The target is a cupin from Mycobacterium, a protein of a family built around a small β-barrel, and the sequence here may be just one domain of it.

Target sequence: MLYASRSLPSISAGGGRLADLLDLVVAPGALRWAAIEYAPGAEFAMHHTDTVDFDVVLSGSVDLILDDGAHRLAVGDGVVITGVDHAWLAGPQGCRLSVLTIGASPPDA

The site spans several strands and neighbouring loops, where acidic side chains surround a hydrophobic patch. The binder is an antibody Fv, with a heavy and a light variable domain.

Starting design: VH: EVQLLESGGGLVQPGGSLRLSCAASGFDFSKFAMSWVRQAPGKGLEWVSAIRYDGLKTYYADSVKGRFTISRDNSKNTLYLQMNSLRAEDTAVYYCARTRFGRGMTERLWGRGTLVTVSS VL: QSVLTQPPSVSAAPGQKVTISCSGSSSNIGSDKVSWYQQLPGTAPKLLIYDNSKRASGIPDRFSGSKSGTSATLGITGLQTGDEADYYCGTWDSSLDEEVFGGGTKLTVL

Folding the sequences together gives this model.
Amino acid sequence: MLYASRSLPSISAGGGRLADLLDLVVAPGALRWAAIEYAPGAEFAMHHTDTVDFDVVLSGSVDLILDDGAHRLAVGDGVVITGVDHAWLAGPQGCRLSVLTIGASPPDA
Amino acid sequence: EVQLLESGGGLVQPGGSLRLSCAASGFDFSKFAMSWVRQAPGKGLEWVSAIRYDGLKTYYADSVKGRFTISRDNSKNTLYLQMNSLRAEDTAVYYCARTRFGRGMTERLWGRGTLVTVSS
Amino acid sequence: QSVLTQPPSVSAAPGQKVTISCSGSSSNIGSDKVSWYQQLPGTAPKLLIYDNSKRASGIPDRFSGSKSGTSATLGITGLQTGDEADYYCGTWDSSLDEEVFGGGTKLTVL
Repeated sequence: MLYASRSLPSISAGGGRLADLLDLVVAPGALRWAAIEYAPGAEFAMHHTDTVDFDVVLSGSVDLILDDGAHRLAVGDGVVITGVDHAWLAGPQGCRLSVLTIGASPPDA
Repeated sequence: EVQLLESGGGLVQPGGSLRLSCAASGFDFSKFAMSWVRQAPGKGLEWVSAIRYDGLKTYYADSVKGRFTISRDNSKNTLYLQMNSLRAEDTAVYYCARTRFGRGMTERLWGRGTLVTVSS
Repeated sequence: QSVLTQPPSVSAAPGQKVTISCSGSSSNIGSDKVSWYQQLPGTAPKLLIYDNSKRASGIPDRFSGSKSGTSATLGITGLQTGDEADYYCGTWDSSLDEEVFGGGTKLTVL
């Protein structure tokens, strides 16, 4: 279940397209809502985006790695990532996340 | 206060072995990747090895692969470097360092170092 | 030869500004984040800048970092005699699967 917009959300007149949902870039003021799965032990290296992300663990577990170290997130845990550098390491069963991404301007823009 | 205290350095003949230890305190050791970086006398910094916070993934510079083994004991807050088949070019101050992930360099904190001299 | 290239030395008077360059490639600076370290004589290195431009805790804002393409730059304004040190850049190299450092730059404050 996914939603994306280029600006403030509006009601669609037609059907969705999967190709539109695969675009990882979210412009300022736009948003994307997706479910993402990570395989057991999958790593996603330290990075940042110009976004505010609301993430909730739907299944399994994942370590969120921040400047102060690794933090285990279990089912039902949520986090808001405000464009800070972070990395992920999925737990031994993998994980599934609900990810709401809102485009933002960098603080020095 | 965060501290990293290296020990186990000394004088050893070529072909010999040493085991370095790094005692960590003042932070949750099990949440951080750790690394060894060395500096030969009068020379620059050379990365040696790193280990992920869970101990399940290790990385080595080509110059030490097969001779050095990095390990950690999270129950003792201690990082180790087993150095075998030592060579003169391994002579250096060895620094223990904390990082946020098993590789990469964000927010590295350094110990005081321990000197290893490999000489006949 | 170091994988990352730095000038061997730079100098300037107290109160002046210097920059220290760090040149790499697409497999290191071009694709990963750069850190800068200060090593005062006889001491361990200390983190100054991480993630290209973020100052470590307790580092004054006269220290700055930036990255463009495959090069990174450390800037120091308002030079003080206590800034005399060796400065190293470092980053990950994906081709070598190793961390790499520059050869170091000796800063002299005249």

Numbering runs sequentially along each chain rather than following an antibody scheme. On the target, I65, A87 and L89 lie in strands, as do the acids E43 and D63, while loops supply M46, D67, D68 and D85. Every structure and outcome here comes from computation, and nothing is measured in an experiment. Each variant is made from the best design so far, the incumbent, and compared with it.

## Variant 1

What happens with heavy D54S in CDR-H2 and light D51L in CDR-L2?

The variant is predicted to bind worse, and the starting design remains the incumbent. Heavy D54 only grazes target L89, while light D51 sits near the like charges of target D67 and D85. Removing that repulsion seems attractive, although leucine offers the acids no polar partner. The variant cannot be placed reliably on the target, and the old contacts do not explain the loss.

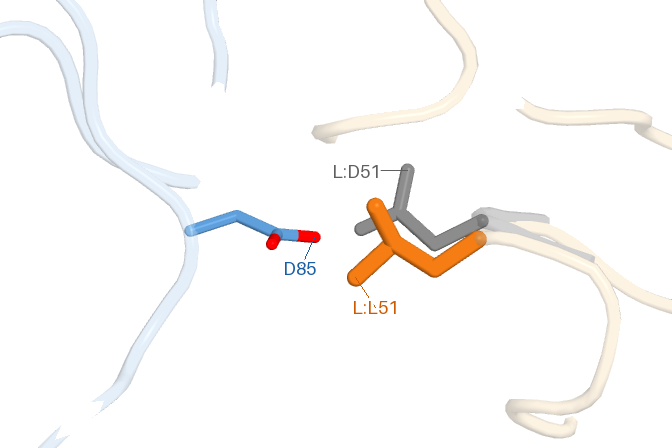
Light D51L near target D85, with the variant laid onto the incumbent's pose, shows the old side chain in gray, the new one in orange and the target in blue. Here and below, any dashes link polar atoms that lie close in one sampled model; only those that persist from model to model count as bonds in the text.

## Variant 2

How do heavy E107K in CDR-H3 and light K33R in CDR-L1 fare?

Together they are predicted to bind better, and both are carried forward. Heavy E107 places a negative charge beside target D67, whereas lysine rests against that aspartate and forms a salt bridge. Light R33 keeps the lysine's bridge to target D85, and also touches target M46 and hydrogen bonds to its backbone.

Nearby, heavy R100 gains a bridge to target D85, light K54 loses its own, and light D51 no longer crowds target D67. Better charge matching probably helps, though the credit cannot be divided.

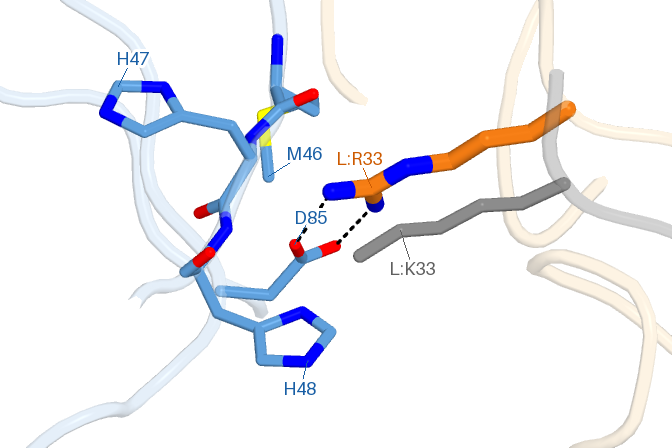
Light K33R is shown with target M46, H47, H48 and D85.

## Variant 3

What follows from heavy A33G in CDR-H1, with heavy M105F and K107F in CDR-H3?

This variant scores far below the incumbent and is set aside. Heavy A33 has no consistent target contact, heavy M105 lies against target M46, and heavy K107 pairs with target D67. Phenylalanine cannot supply that salt bridge, and a rigid ring may fit less easily than flexible methionine. These remain inferences, since the new binding mode is uncertain.

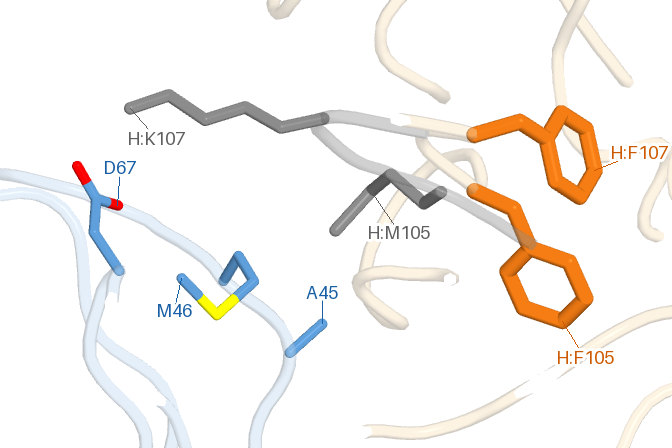
Heavy K107F and M105F, laid onto the incumbent's pose, appear with target A45, M46 and D67.

## Variant 4

What is the effect of heavy Y59I in CDR-H2 together with heavy K107L?

The pair is predicted to be strongly deleterious, so the incumbent stays. Heavy Y59 makes only marginal contact with target E43. Leucine at heavy 107, like phenylalanine, puts an uncharged hydrocarbon where lysine meets target D67. That shared loss is suggestive, but no dependable complex emerges, and the tyrosine change may contribute too.

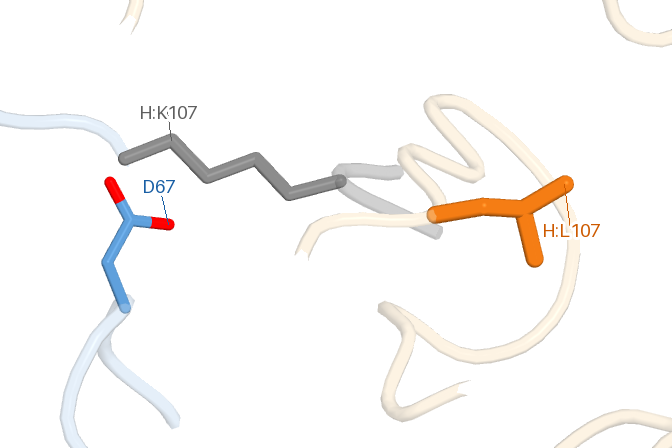
Heavy K107L is shown beside target D67.

## Variant 5

How does CDR-H2 respond to heavy R52L, Y53L and D54G?

Predicted binding is far worse, and none of the changes is kept. Heavy R52 bridges to target E43 and leans on target L89. Heavy Y53 covers target I65, A70 and L89 and hydrogen bonds to target D63. Leucines preserve hydrophobic character but can make neither polar interaction, and glycine may loosen the loop. With the pose unresolved, any of these could be responsible.

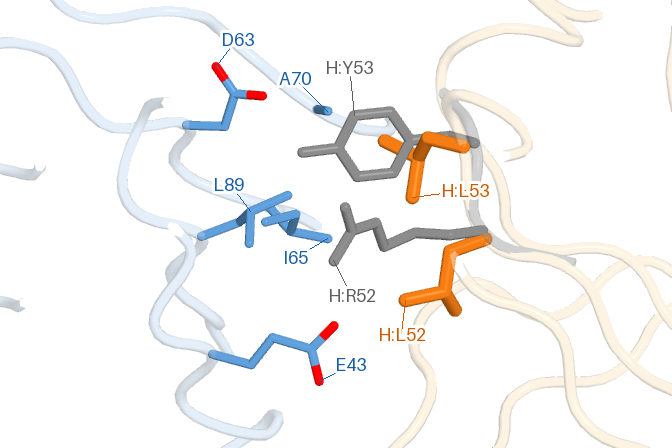
Heavy Y53L and R52L, laid onto the incumbent's pose, appear with target E43, D63, I65, A70 and L89.

## Variant 6

What about heavy Y53L, D54T and K107P?

The combination scores far below the incumbent and is dropped. Heavy R52 survives this time, but the tyrosine's hydrogen bond to target D63 and the lysine's bridge to target D67 are both ruled out. Proline also constrains the CDR-H3 backbone. No trustworthy pose shows what these changes do, or whether threonine matters at the fringe near target L89.

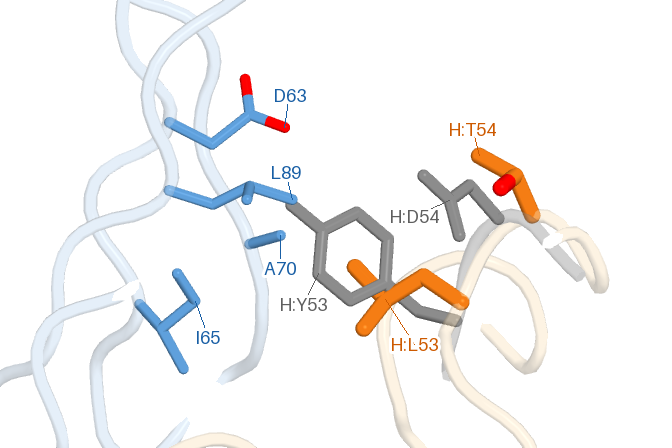
Heavy Y53L and D54T, laid onto the incumbent's pose, appear with target D63, I65, A70 and L89.

## Variant 7

Where do heavy R52N and D54V, with light K54H in CDR-L2, leave the design?

It is predicted to bind far worse, leaving the incumbent in place. Heavy D54 and light K54 merely brush target L89 and H48, respectively. The likeliest cost is therefore at heavy 52, where short, neutral asparagine cannot reproduce arginine's salt bridge to target E43. The variant's placement is too uncertain to confirm this.

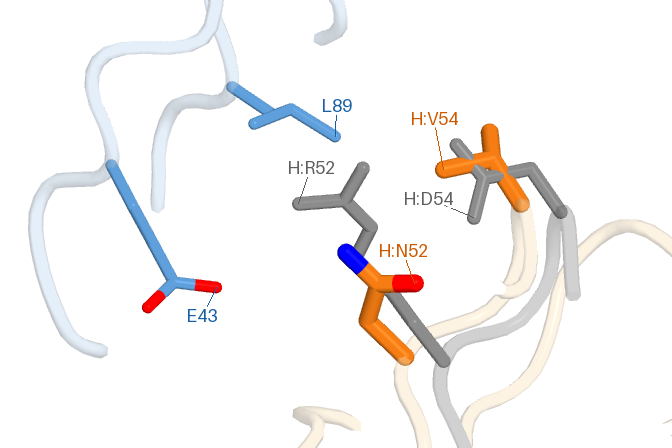
Heavy R52N and D54V are shown with target E43 and L89.

## Variant 8

What comes of heavy F32R in CDR-H1 and heavy K57Y in CDR-H2?

These changes are predicted to be strongly deleterious and are discarded. Heavy F32 lies against target D68 and G69, while heavy K57 is only just in touch with target E43 in this incumbent. Arginine might seem suited to an acidic loop, but a flat ring may fit better against the backbone exposed at a glycine. The prediction gives no reliable pose to test that idea.

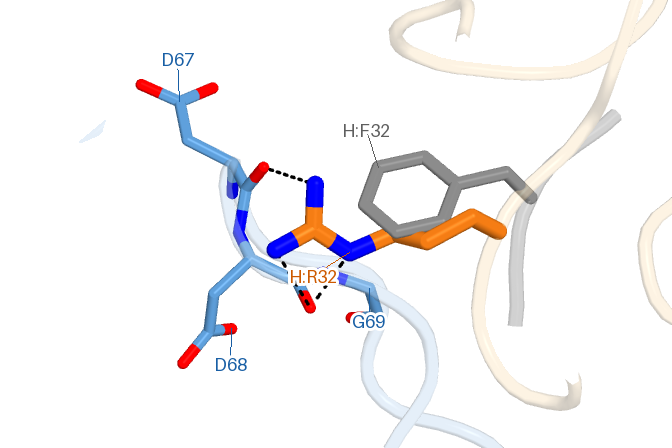
Heavy F32R is shown with target D67, D68 and G69.

## Variant 9

How does the design fare with heavy K31N in CDR-H1 and light R33K?

It scores below the incumbent, which is retained. Heavy K31 touches target G69 and makes a backbone-to-backbone hydrogen bond with target A70, which asparagine could in principle preserve. Light 33 returns to the lysine that bridges to target D85 in the starting design but lacks arginine's contacts with target M46. Those contacts may matter at this stage, though the pose is doubtful and neither change is isolated.

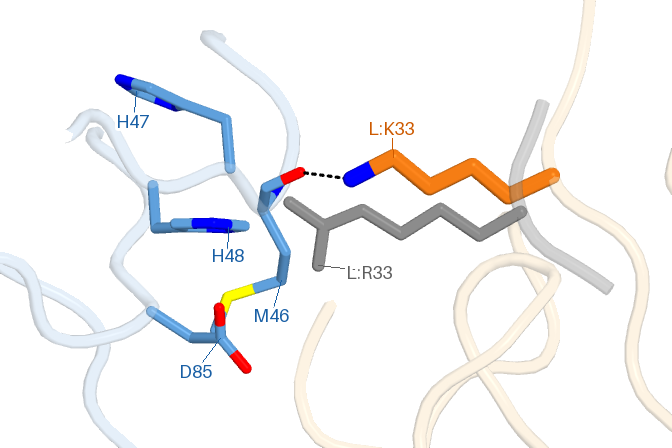
Light R33K is shown with target M46, H47, H48 and D85.

## Variant 10

What do heavy K31D in CDR-H1 and heavy R100D in CDR-H3 do?

The variant is predicted to bind far worse and is not kept. Heavy R100 touches target M46 and forms salt bridges with target D67 and D85. Aspartate would face those acids with a like charge, and heavy D31 adds more negative charge near the same acidic loop. Repulsion is a reasonable inference, although no convincing complex is obtained.

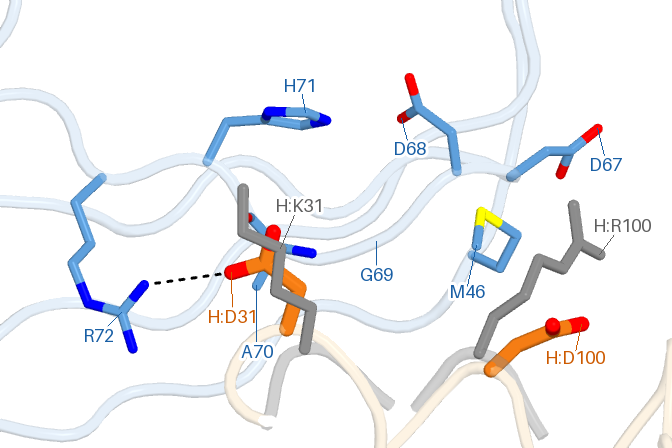
Heavy K31D and R100D are shown with target M46, D67, D68, G69, A70, H71 and R72.

## Variant 11

What results from heavy Y53K and light K54N?

The result falls far below the incumbent, which stands. Light K54 has little contact to lose, so suspicion falls on heavy 53. Lysine could conceivably pair with target D63, but lacks the broad ring that covers target I65, A70 and L89. The pose is again unsettled. As with leucine, offering only part of tyrosine's chemistry may be insufficient.

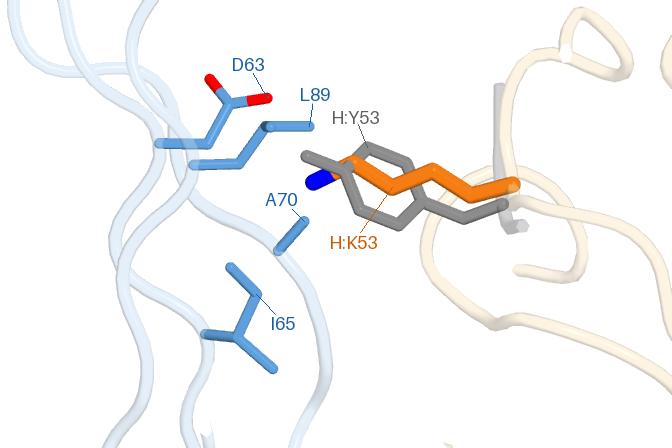
Heavy Y53K, laid onto the incumbent's pose, appears with target D63, I65, A70 and L89.

## Variant 12

What happens when heavy R100P and G104Y in CDR-H3 are combined with light D51K?

The variant is predicted to bind better and becomes the incumbent with all three changes. Heavy P100 still touches target D67 but gives up arginine's salt bridges. Light K51 now bridges to target D67 and D85, replacing an aspartate that sat unfavorably near the latter. Heavy Y104 settles against target M46, where glycine had no lasting contact.

Heavy K57 regains its bridge to target E43, while heavy K107 loses its bridge to target D67 and light R33 lets go of target M46. The acids apparently can take their positive partner from either chain. That may be why proline is accommodated here, whereas aspartate at heavy 100 brought a like charge and no replacement partner.

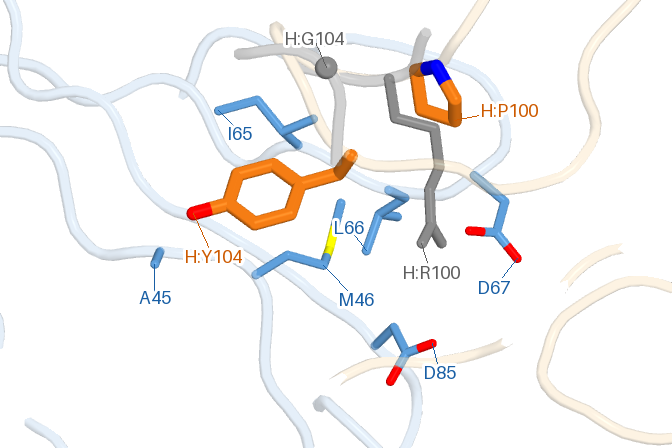
Heavy R100P and G104Y are shown with target A45, M46, I65, L66, D67 and D85.

## Variant 13

How do heavy F101Y and G102Y in CDR-H3 compare?

They score far above the incumbent, and both are carried forward. Heavy F101 already rests on target E43, I65 and A87. Tyrosine keeps those contacts, extends to target A45 and M46, and hydrogen bonds to target E43, suiting a hydrophobic patch with an acidic edge.

Heavy 102 has no persistent target contact before or after, but replacing glycine could shape the loop. Indeed, heavy Y104 now also lies against target D67 and D85, and heavy T106 reaches target D67. The gain belongs to the pair.

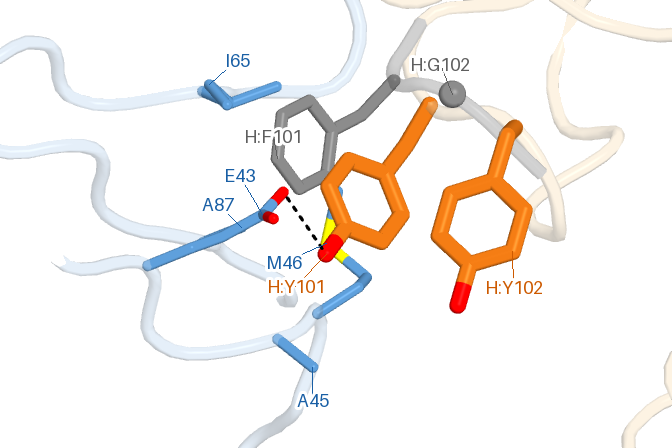
Heavy F101Y and G102Y are shown with target E43, A45, M46, I65 and A87.

## Variant 14

What is the effect of heavy F32L and Y104R?

Predicted binding is worse, so the incumbent holds. Leucine at heavy 32 keeps contact with target G69 but loses target D68. In the incumbent, heavy Y104 touches target M46, D67 and D85 and hydrogen bonds to both acids. Arginine retains target M46 and bridges to target D85 but misses target D67. The new salt bridge apparently does not repay the coverage lost with the rings.

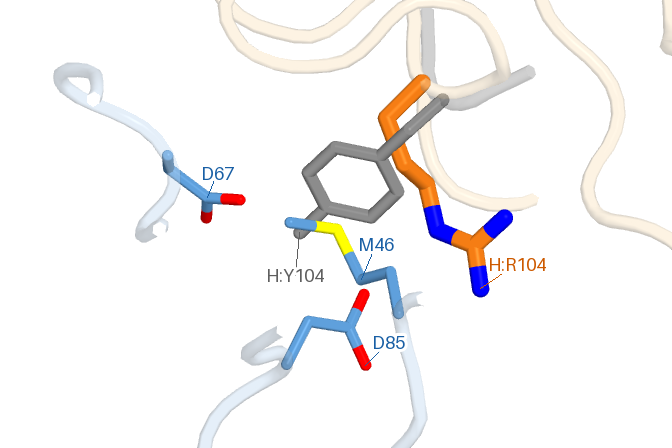
Heavy Y104R is shown with target M46, D67 and D85.

## Variant 15

What follows from heavy K31T, D54H and Y104S?

The set is predicted to be deleterious and is left behind. Heavy T31 preserves the contacts with target G69 and A70, including the backbone hydrogen bond, and heavy H54 skims target L89 just as aspartate does. Heavy S104, however, has no steady hold on the target, suggesting that a hydroxyl needs tyrosine's reach here. Heavy R52 also slips off target L89, so the cost may be shared.

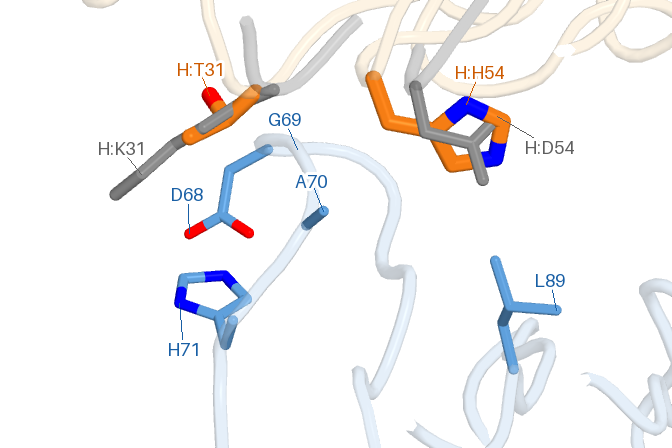
Heavy K31T and D54H are shown with target D68, G69, A70, H71 and L89.

## Variant 16

How do heavy Y101F and Y104G fare?

This variant scores below the incumbent and is not adopted. Heavy F101 keeps most of the packing but loses target A45 and the hydrogen bond to target E43. Heavy G104 only brushes target A45 and M46.

The loop finds other contacts: heavy Y102 hydrogen bonds to target E43, and heavy R103 bridges to it and touches target A45. Meanwhile heavy T106 and light K51 lose their interactions with target D67, and light R33 loses a hydrogen bond to target H48. The new contacts seem insufficient to offset these losses.

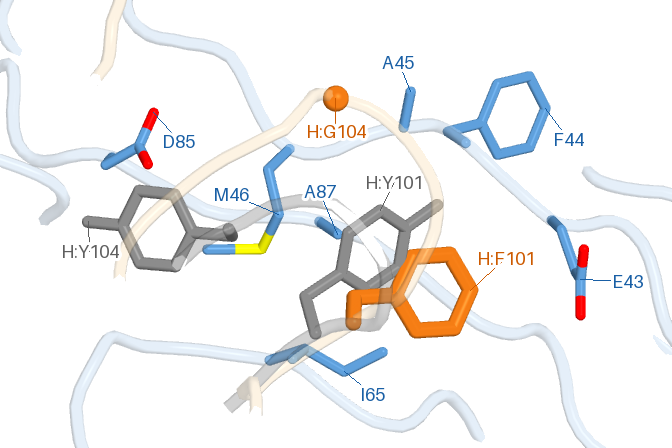
Heavy Y101F and Y104G are shown with target E43, F44, A45, M46, I65, D85 and A87.

## The final design and what the target wants

Variant 13 is the best overall, predicted to bind far better than the starting design and with a confidently modelled interface. It carries heavy R100P, F101Y, G102Y, G104Y and E107K, plus light K33R and D51K.

Final design: VH: EVQLLESGGGLVQPGGSLRLSCAASGFDFSKFAMSWVRQAPGKGLEWVSAIRYDGLKTYYADSVKGRFTISRDNSKNTLYLQMNSLRAEDTAVYYCARTPYYRYMTKRLWGRGTLVTVSS VL: QSVLTQPPSVSAAPGQKVTISCSGSSSNIGSDRVSWYQQLPGTAPKLLIYKNSKRASGIPDRFSGSKSGTSATLGITGLQTGDEADYYCGTWDSSLDEEVFGGGTKLTVL

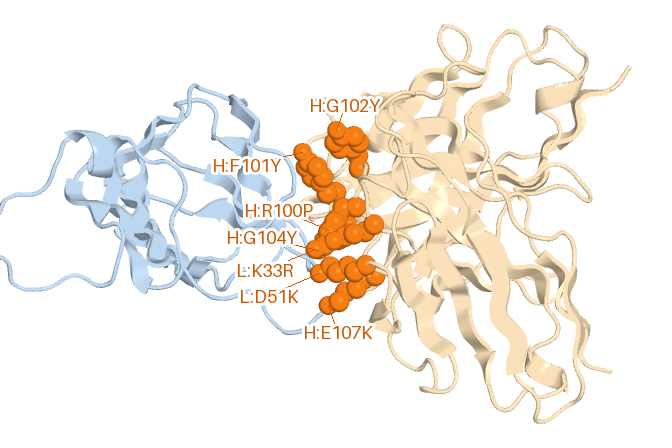
The whole final complex shows the target in pale blue, the binder in pale orange and the side chains that differ from the start as orange spheres.

The predictions favor tyrosines that cover hydrophobic surface while hydrogen bonding to an adjacent acid. Heavy Y53 does this at target I65, A70, L89 and D63, heavy Y101 at target M46, I65, A87 and E43, and heavy Y104 at target M46, D67 and D85. Heavy F32 adds a ring against target D68 and G69, while heavy 31 hydrogen bonds to target A70 through its backbone.

They also favor well-placed positive charges: heavy R52 and K57 for target E43, light K51 for target D67 and D85, and light R33 for target D85. Heavy P100, T106 and K107 close in around target D67.

Because every variant combines changes, individual preferences remain inferences. The predictions argue against acids facing target D67 and D85, hydrophobic replacements for heavy K107, and neutral ones for heavy R52. They also discourage trading the contacting aromatic rings for smaller or positively charged side chains, even on this acidic surface.